# Editing a minibinder against ribosomal RNA small subunit methyltransferase A

Target, bacterial ribosomal RNA small subunit methyltransferase A: MYSEGNGRRGKKEDECGVSRLHFPKKRLGQHFLKDKNIIRKIVSAGAVKEGDTVLEIGPGRGALTGALLETGATVVAVEADRALSGYLKGVFTTDKLRLVTGDALKVSFAEFSGGIGTRLKAVSNLPYNISGPLLAKFLEERAAFSVLVLMFQKEVAERIVAHPSTKEYGTLSVYAQAFTEAKIAFNIPAHLFTPPPKVTSSVVVFKVLDEPKVEIADERLFKAVVRASFGTRRKTLLNSLVFLGYEKAVVAEALFHAGIDPGRRGETLSIDEFAALTRAFFALTAQSGDIP

Starting minibinder, 85 residues: MKELSNDEKMMELGKIFQEFQYQGDTEKAIELAKEAAESGNEYAKELLPLLEEYKKSNDEEEKNEIEKKMQDVQLRAFDKVFEDR

Predicted structure:
Amino acid sequence: MYSEGNGRRGKKEDECGVSRLHFPKKRLGQHFLKDKNIIRKIVSAGAVKEGDTVLEIGPGRGALTGALLETGATVVAVEADRALSGYLKGVFTTDKLRLVTGDALKVSFAEFSGGIGTRLKAVSNLPYNISGPLLAKFLEERAAFSVLVLMFQKEVAERIVAHPSTKEYGTLSVYAQAFTEAKIAFNIPAHLFTPPPKVTSSVVVFKVLDEPKVEIADERLFKAVVRASFGTRRKTLLNSLVFLGYEKAVVAEALFHAGIDPGRRGETLSIDEFAALTRAFFALTAQSGDIP
Amino acid sequence: MKELSNDEKMMELGKIFQEFQYQGDTEKAIELAKEAAESGNEYAKELLPLLEEYKKSNDEEEKNEIEKKMQDVQLRAFDKVFEDR
């Protein structure tokens, strides 16, 4: 009898034998945290507690899932692998776990909240192969969340929290920092995963702001301004912002009103400066409805 | 045949790096890189010769330098997801 649940011996034997066949060291897309202290630190970073609803993407064998459930929180776990989803249903029989079999990039995260004004927490060891698009989705749907606790390669985490005029600073930095307070909470050495990857991981905590850190006149325009500012890294702002589709004179006027020297490069601008530039463009172009 | 979005390019790279960095399967990573390069993914075109060089190398220092070059490709593709959004 190989039932999943508390105290069964078949579970152990099934996992050992089946793990070698179904969950091998080389199983695609899956690395398992075994260190209970690191798992506790991840859960603590989100301040997860009873009454919370937590979204977990790619639960794997459920180590983080189990720790989240131990807090008394409700966990919504999105898993694309139907066999692994079935495994997790056998391991966790609690009503506090909701398994969603599907593509995380295609589900609406907001639909997992418990009601109007209720915000989720996200706590995930992200599937590595979709972490870029998935982070973009979290930031787009950030209104559904109060906090994100996400794992990335160390170098990606460094870009998320980078400061102006550093080589890591870019569009990702500005987007993350405009709408969240993001920090690297700690690193996880490769040897704490099974199998160990070639890279160090970092846990990043994103505290989603009720209001943007800076006054954003229009989010679509903000994104367009930031994108244009970084799109041609060798060019000055005056020359790179013409790719918004406006006459150079309009670009020069926006820079003047924002108090920004047109000879600067986009990588030198702070979040505040990007917001000011956006407000200047918004004022000059809002009556035309011409947003790129 | 449609042009790949930056998200799709990054997801293809993610599969390649999952095999290389996490599974240690350089042969599968090469196979995926070939497929992605054929579909027009410029980052995979950059990665493919680096993966081949890694496979041939018996020198750990050389392997480490190749890994750094591949990571640079990965990070540029990651940035592009957000630059064109």

The binder meets the target mainly through two helices. Helix 1 lies against the target loops carrying H31, Y128 and K198. Helix 4 crosses a largely helical target surface, where hydrophobic L135, V156 and L172 sit among charged E140, E155 and R159. All structures and binding outcomes here come from computation, not experiment.

Each trial is compared with the reference, the best design so far, beginning with the starting sequence.

## Trial 1: L75->F

L75->F, in helix 4, underperforms in silico. The ring touches target E155, V156 and R159, just as leucine does, but nearby binder Q71 loses its hydrogen bond to target E155. The extra bulk may disturb the local fit without reaching anything new.

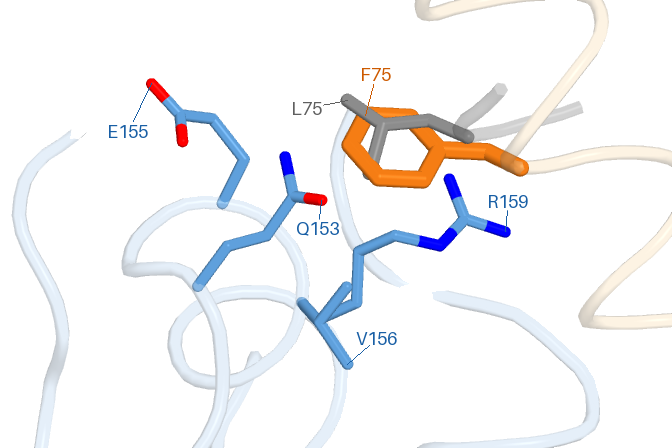
L75->F, with the old side chain gray, the new one orange, and target Q153, E155, V156 and R159 blue. Throughout, dashed lines are the polar contacts of just the one model drawn; the text counts only contacts that most of the models share.

## Trial 2: Q23->E + V81->A

Q23->E + V81->A gives a poorer predicted binder. In helix 1, glutamate gives up glutamine's packing against target K26 and only grazes R27. In helix 4, alanine loses valine's faint contact with target G132 and A136. Either edit could be responsible.

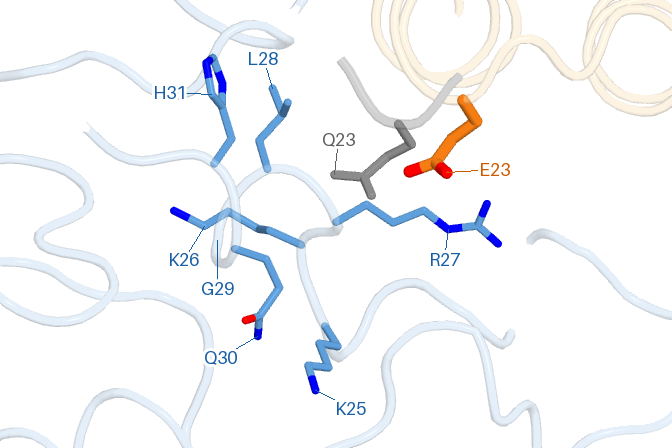
Q23->E beside the target stretch from K25 to H31.

## Trial 3: K15->E

K15->E comes out about level in the prediction and is not kept. Both side chains merely brush target N129 from helix 1, which may be why reversing the charge matters so little.

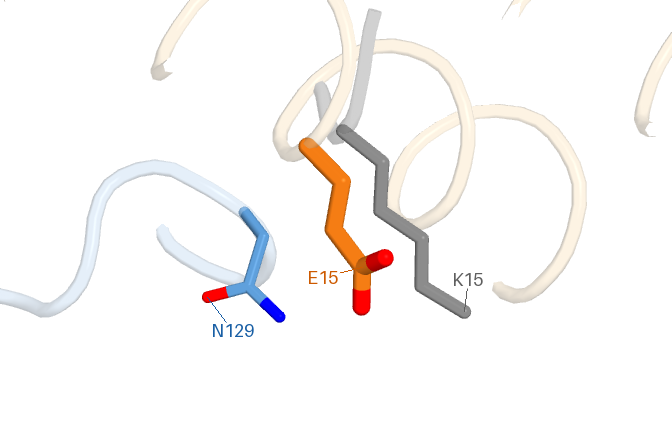
K15->E near target N129.

## Trial 4: R85->K

With R85->K, the design comes out behind in the prediction. The binder's last residue still rests against target A136, but its salt bridge to E140 disappears. Lysine keeps the charge, so arginine's reach and broad guanidinium group are probably what count.

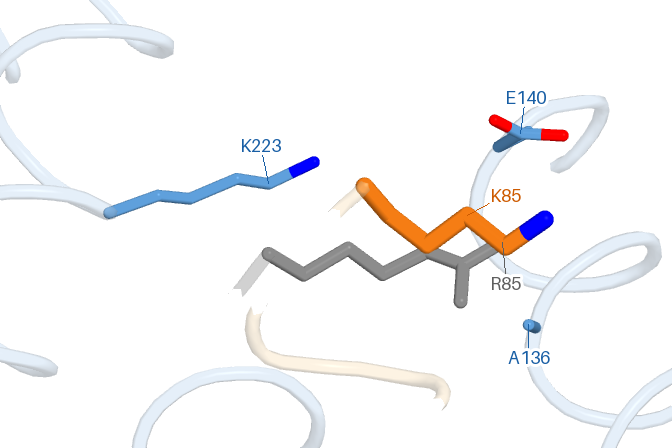
R85->K with target A136, E140 and K223.

## Trial 5: Q74->R + F82->H

Q74->R + F82->H, both in helix 4, underperforms severely in silico. In the reference, binder Q74 hydrogen-bonds to target Y128 and Q153, while binder F82 nestles among target L135, A136, L172 and Y175. The variant cannot be placed reliably, so there are no new contacts to read. Polar histidine plausibly suits that hydrophobic patch poorly, but the arginine may also contribute.

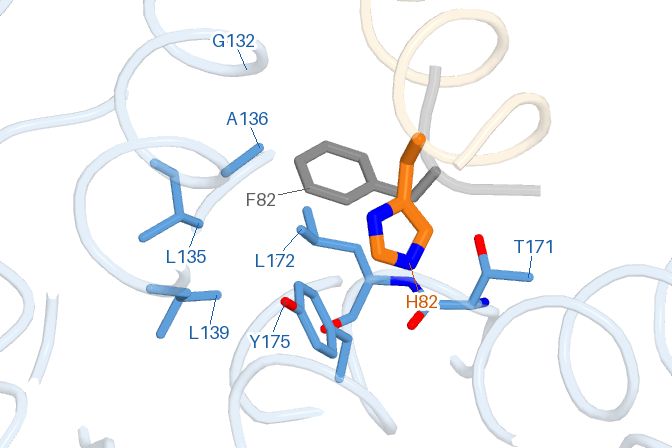
F82->H with target residues including L135, A136, L172 and Y175.

## Trial 6: Y22->L + R85->K

Y22->L + R85->K makes a much poorer predicted binder. The helix 1 tyrosine spans target H31, Y128, P197 and V199, whereas leucine reaches only H31, and the backbone hydrogen bond there is lost. Lysine again misses target E140. Since R85->K alone costs less, losing the aromatic ring probably adds to the damage.

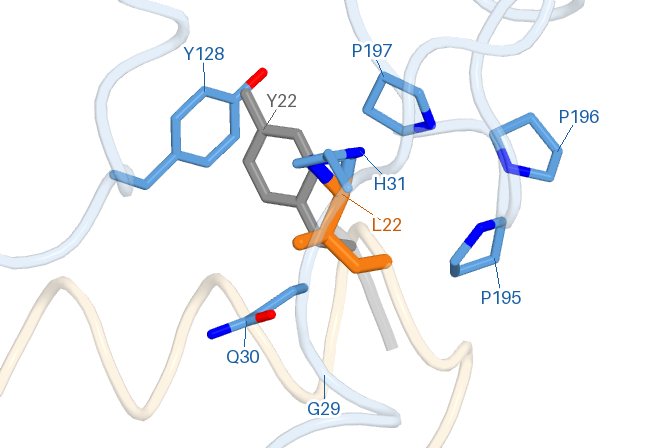
Y22->L with target residues including H31, Y128 and P197.

## Trial 7: Q18->W + Q74->Y

Q18->W + Q74->Y outperforms the reference in silico and replaces it. In helix 1, tryptophan retains the contact with target G29 and adds Y128. In helix 4, tyrosine trades hydrogen bonds to target Y128 and Q153 for packing against Q153. Broader aromatic surfaces may more than repay those bonds, though neither edit can be credited alone.

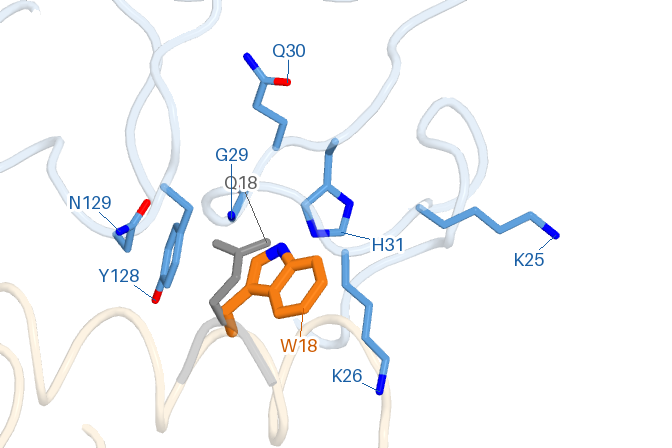
Q18->W with target residues including G29, H31 and Y128.

## Trial 8: Q21->D

The prediction puts Q21->D behind. This helix 1 glutamine hydrogen-bonds to target Y128 and Q153, pairs backbone to backbone with K198, and touches K198 and V199. Aspartate keeps only the K198 packing. Binder E67 gains a salt bridge to target K198 as binder Y54 loses its hydrogen bond there, apparently too little compensation.

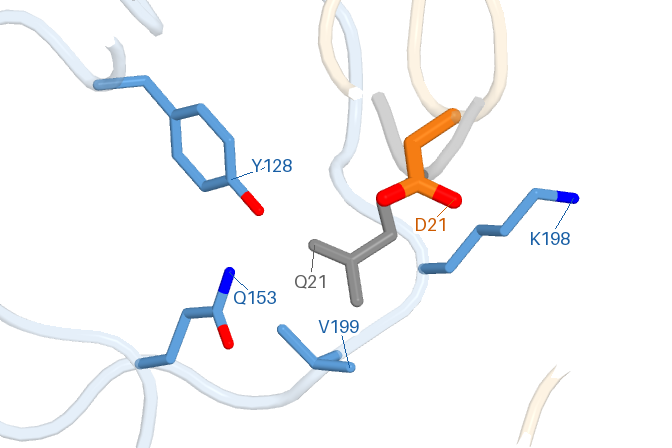
Q21->D among target Y128, Q153, K198 and V199.

## Trial 9: M10->D + W18->E

M10->D + W18->E roughly matches the reference in silico, so neither helix 1 edit is carried forward. Binder position 10 remains on the fringe of target N129 and P133. Glutamate at 18 loses target G29 but still contacts Y128. Tryptophan may therefore be dispensable, unless the two edits offset each other.

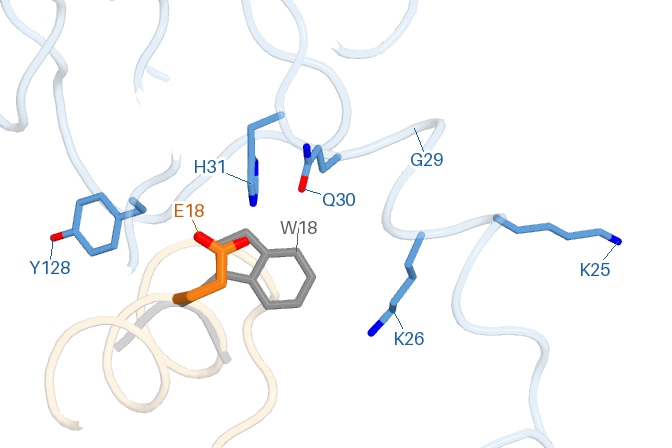
W18->E with target residues including K26, G29 and Y128.

## Trial 10: Y74->Q + L75->F

Y74->Q + L75->F comes out far behind in the prediction. Glutamine regains its hydrogen bond to target Y128, but not to Q153, and phenylalanine keeps leucine's partners. Binder Q71 and F78 lose contacts with target Q153 and F152, respectively. L75->F alone costs less in the starting design, which hints that binder Y74 is useful without isolating its effect.

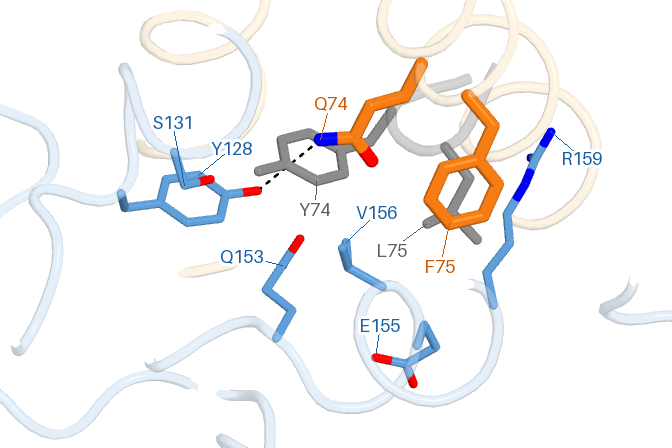
Y74->Q + L75->F with target Y128, S131, Q153, E155, V156 and R159.

## Trial 11: Q21->E + D84->N

The design carrying Q21->E + D84->N is a poorer predicted binder. Glutamate preserves the backbone pairing with target K198 but loses the bonds to Y128 and Q153 and the contact with V199. It matches glutamine in length, suggesting that the neutral amide matters. The helix 4 asparagine gains a hydrogen bond to target R227, though its own effect cannot be separated.

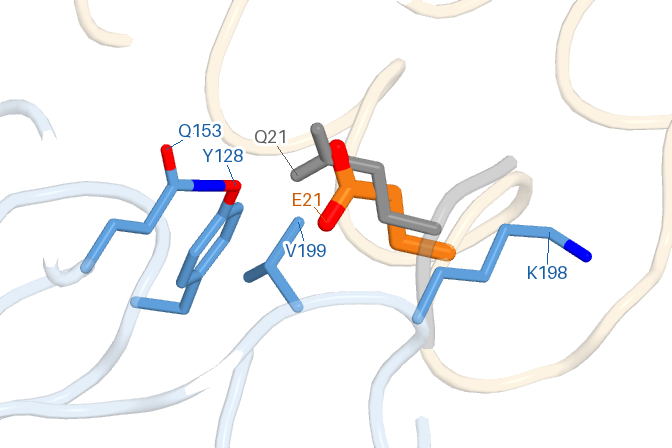
Q21->E among target Y128, Q153, K198 and V199.

## Trial 12: Q71->I

Q71->I yields a better predicted binder, which becomes the reference. This helix 4 position exchanges a hydrogen bond to target Q153 for packing against E155. Binder Y74 and R85 also gain packing against target V156 and E140, respectively. Isoleucine may suit the aliphatic stem of target E155 and help the helix settle.

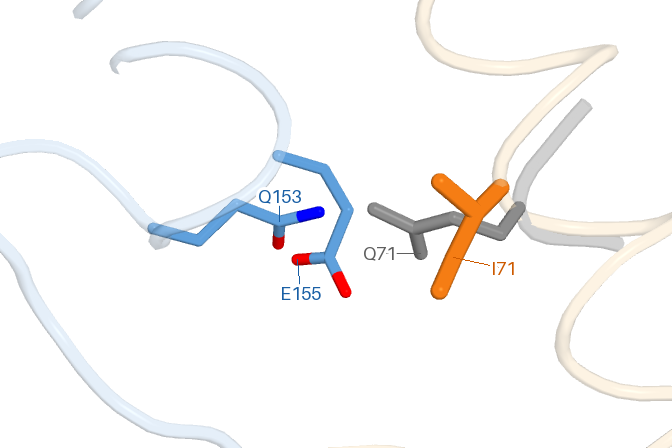
Q71->I beside target Q153 and E155.

## Trial 13: D79->M

In silico, D79->M underperforms. The helix 4 aspartate forms a salt bridge with target R159 and accepts a hydrogen bond from the L172 backbone. Methionine lies against target G170 and L172 but makes neither polar interaction, which likely explains the decline.

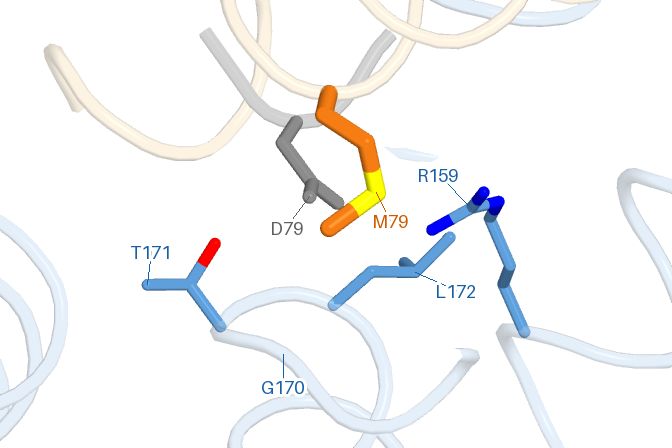
D79->M with target R159, G170, T171 and L172.

## Trial 14: Q21->D

Q21->D, now alongside binder I71, comes out behind in the prediction again. The backbone pairing with target K198 survives this time, but the Y128 hydrogen bond and V199 contact do not. Holding the backbone in place seems insufficient without glutamine's side chain.

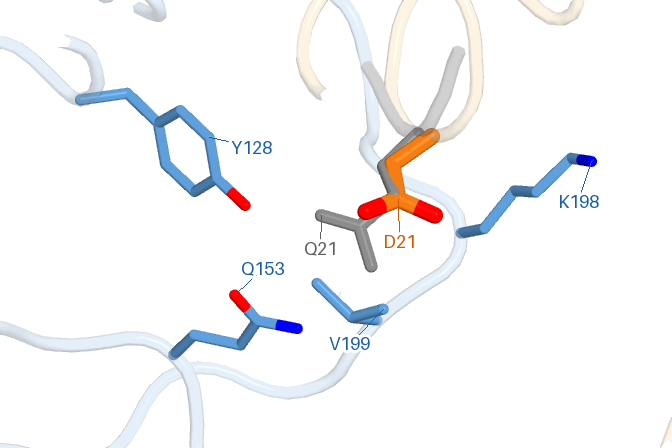
Q21->D with target Y128, Q153, K198 and V199.

## Trial 15: M10->Y

M10->Y produces a poorer predicted binder. Where methionine only skims target N129 and P133, tyrosine presses against I130, G132 and P133 and hydrogen-bonds to S131 and the G132 backbone. These gains do not explain the result. Binder D79 does lose its bond to the target L172 backbone, so the ring may unsettle helix 4.

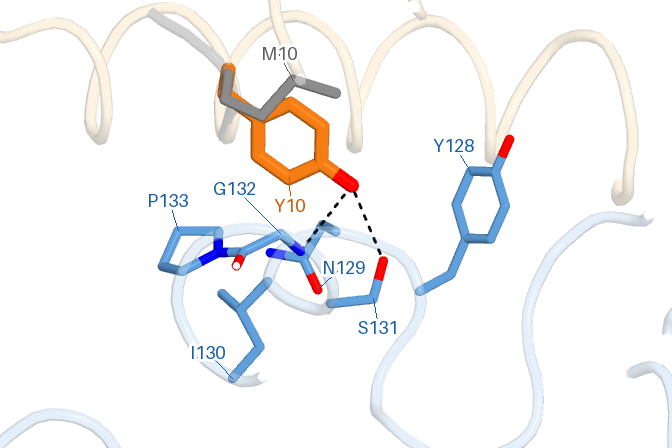
M10->Y beside the target stretch from Y128 to P133.

## Trial 16: Q21->D + D79->M

Q21->D + D79->M underperforms by a wide margin in silico. Aspartate at 21 hydrogen-bonds to target Y128 and the K198 backbone, but both it and binder Y22 lose target V199. Methionine again forfeits the salt bridge to target R159 and the bond to L172. Each edit is unfavorable alone, and their costs appear to accumulate.

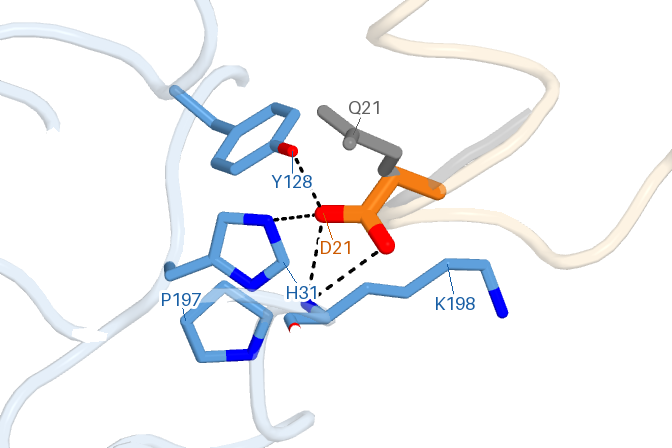
Q21->D, with the old binder laid onto the new pose, beside target H31, Y128, P197 and K198.

## The final design: Q18->W + Q71->I + Q74->Y

The best design overall comes from trial 12: MKELSNDEKMMELGKIFWEFQYQGDTEKAIELAKEAAESGNEYAKELLPLLEEYKKSNDEEEKNEIEKKMIDVYLRAFDKVFEDR

It is a better predicted binder than the start, and its interface is modelled with confidence.

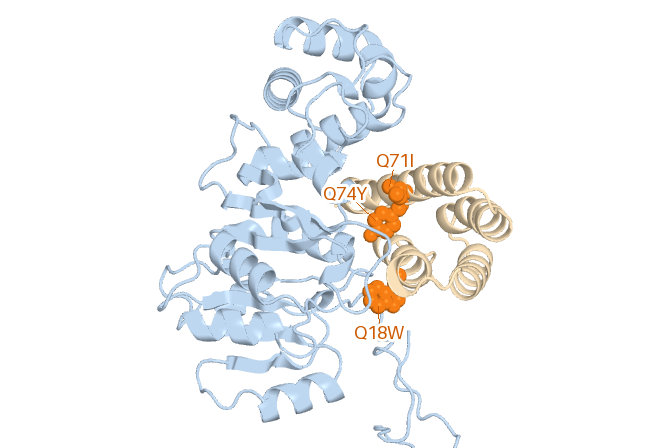
The final complex, with the target pale blue, the binder pale orange, and the side chains changed by Q18->W + Q71->I + Q74->Y as orange spheres.

## What this target wants from a binder

On binder helix 1, the predictions favor glutamine at 21, linking target Y128 to the K198 loop, and tyrosine at 22, spread across target H31, Y128, P197 and V199. Aromatics at binder positions 18 and 74 are favored as a pair, although 18 appears more tolerant.

On helix 4, they favor aliphatic side chains at 71 and 75 against target E155 and V156. Binder F78 and F82 cover the hydrophobic patch around target L172, though neither is tested alone. Around this packing, binder D79 and R85 supply the preferred partners for target R159 and E140.

The predictions argue against an acid at binder position 21, a bulky ring at 10 or 75, and edits that give up either salt bridge. Leucine at 22 and histidine at 82 are also suspect, on evidence from paired edits. Added contacts alone do not guarantee a better predicted binder.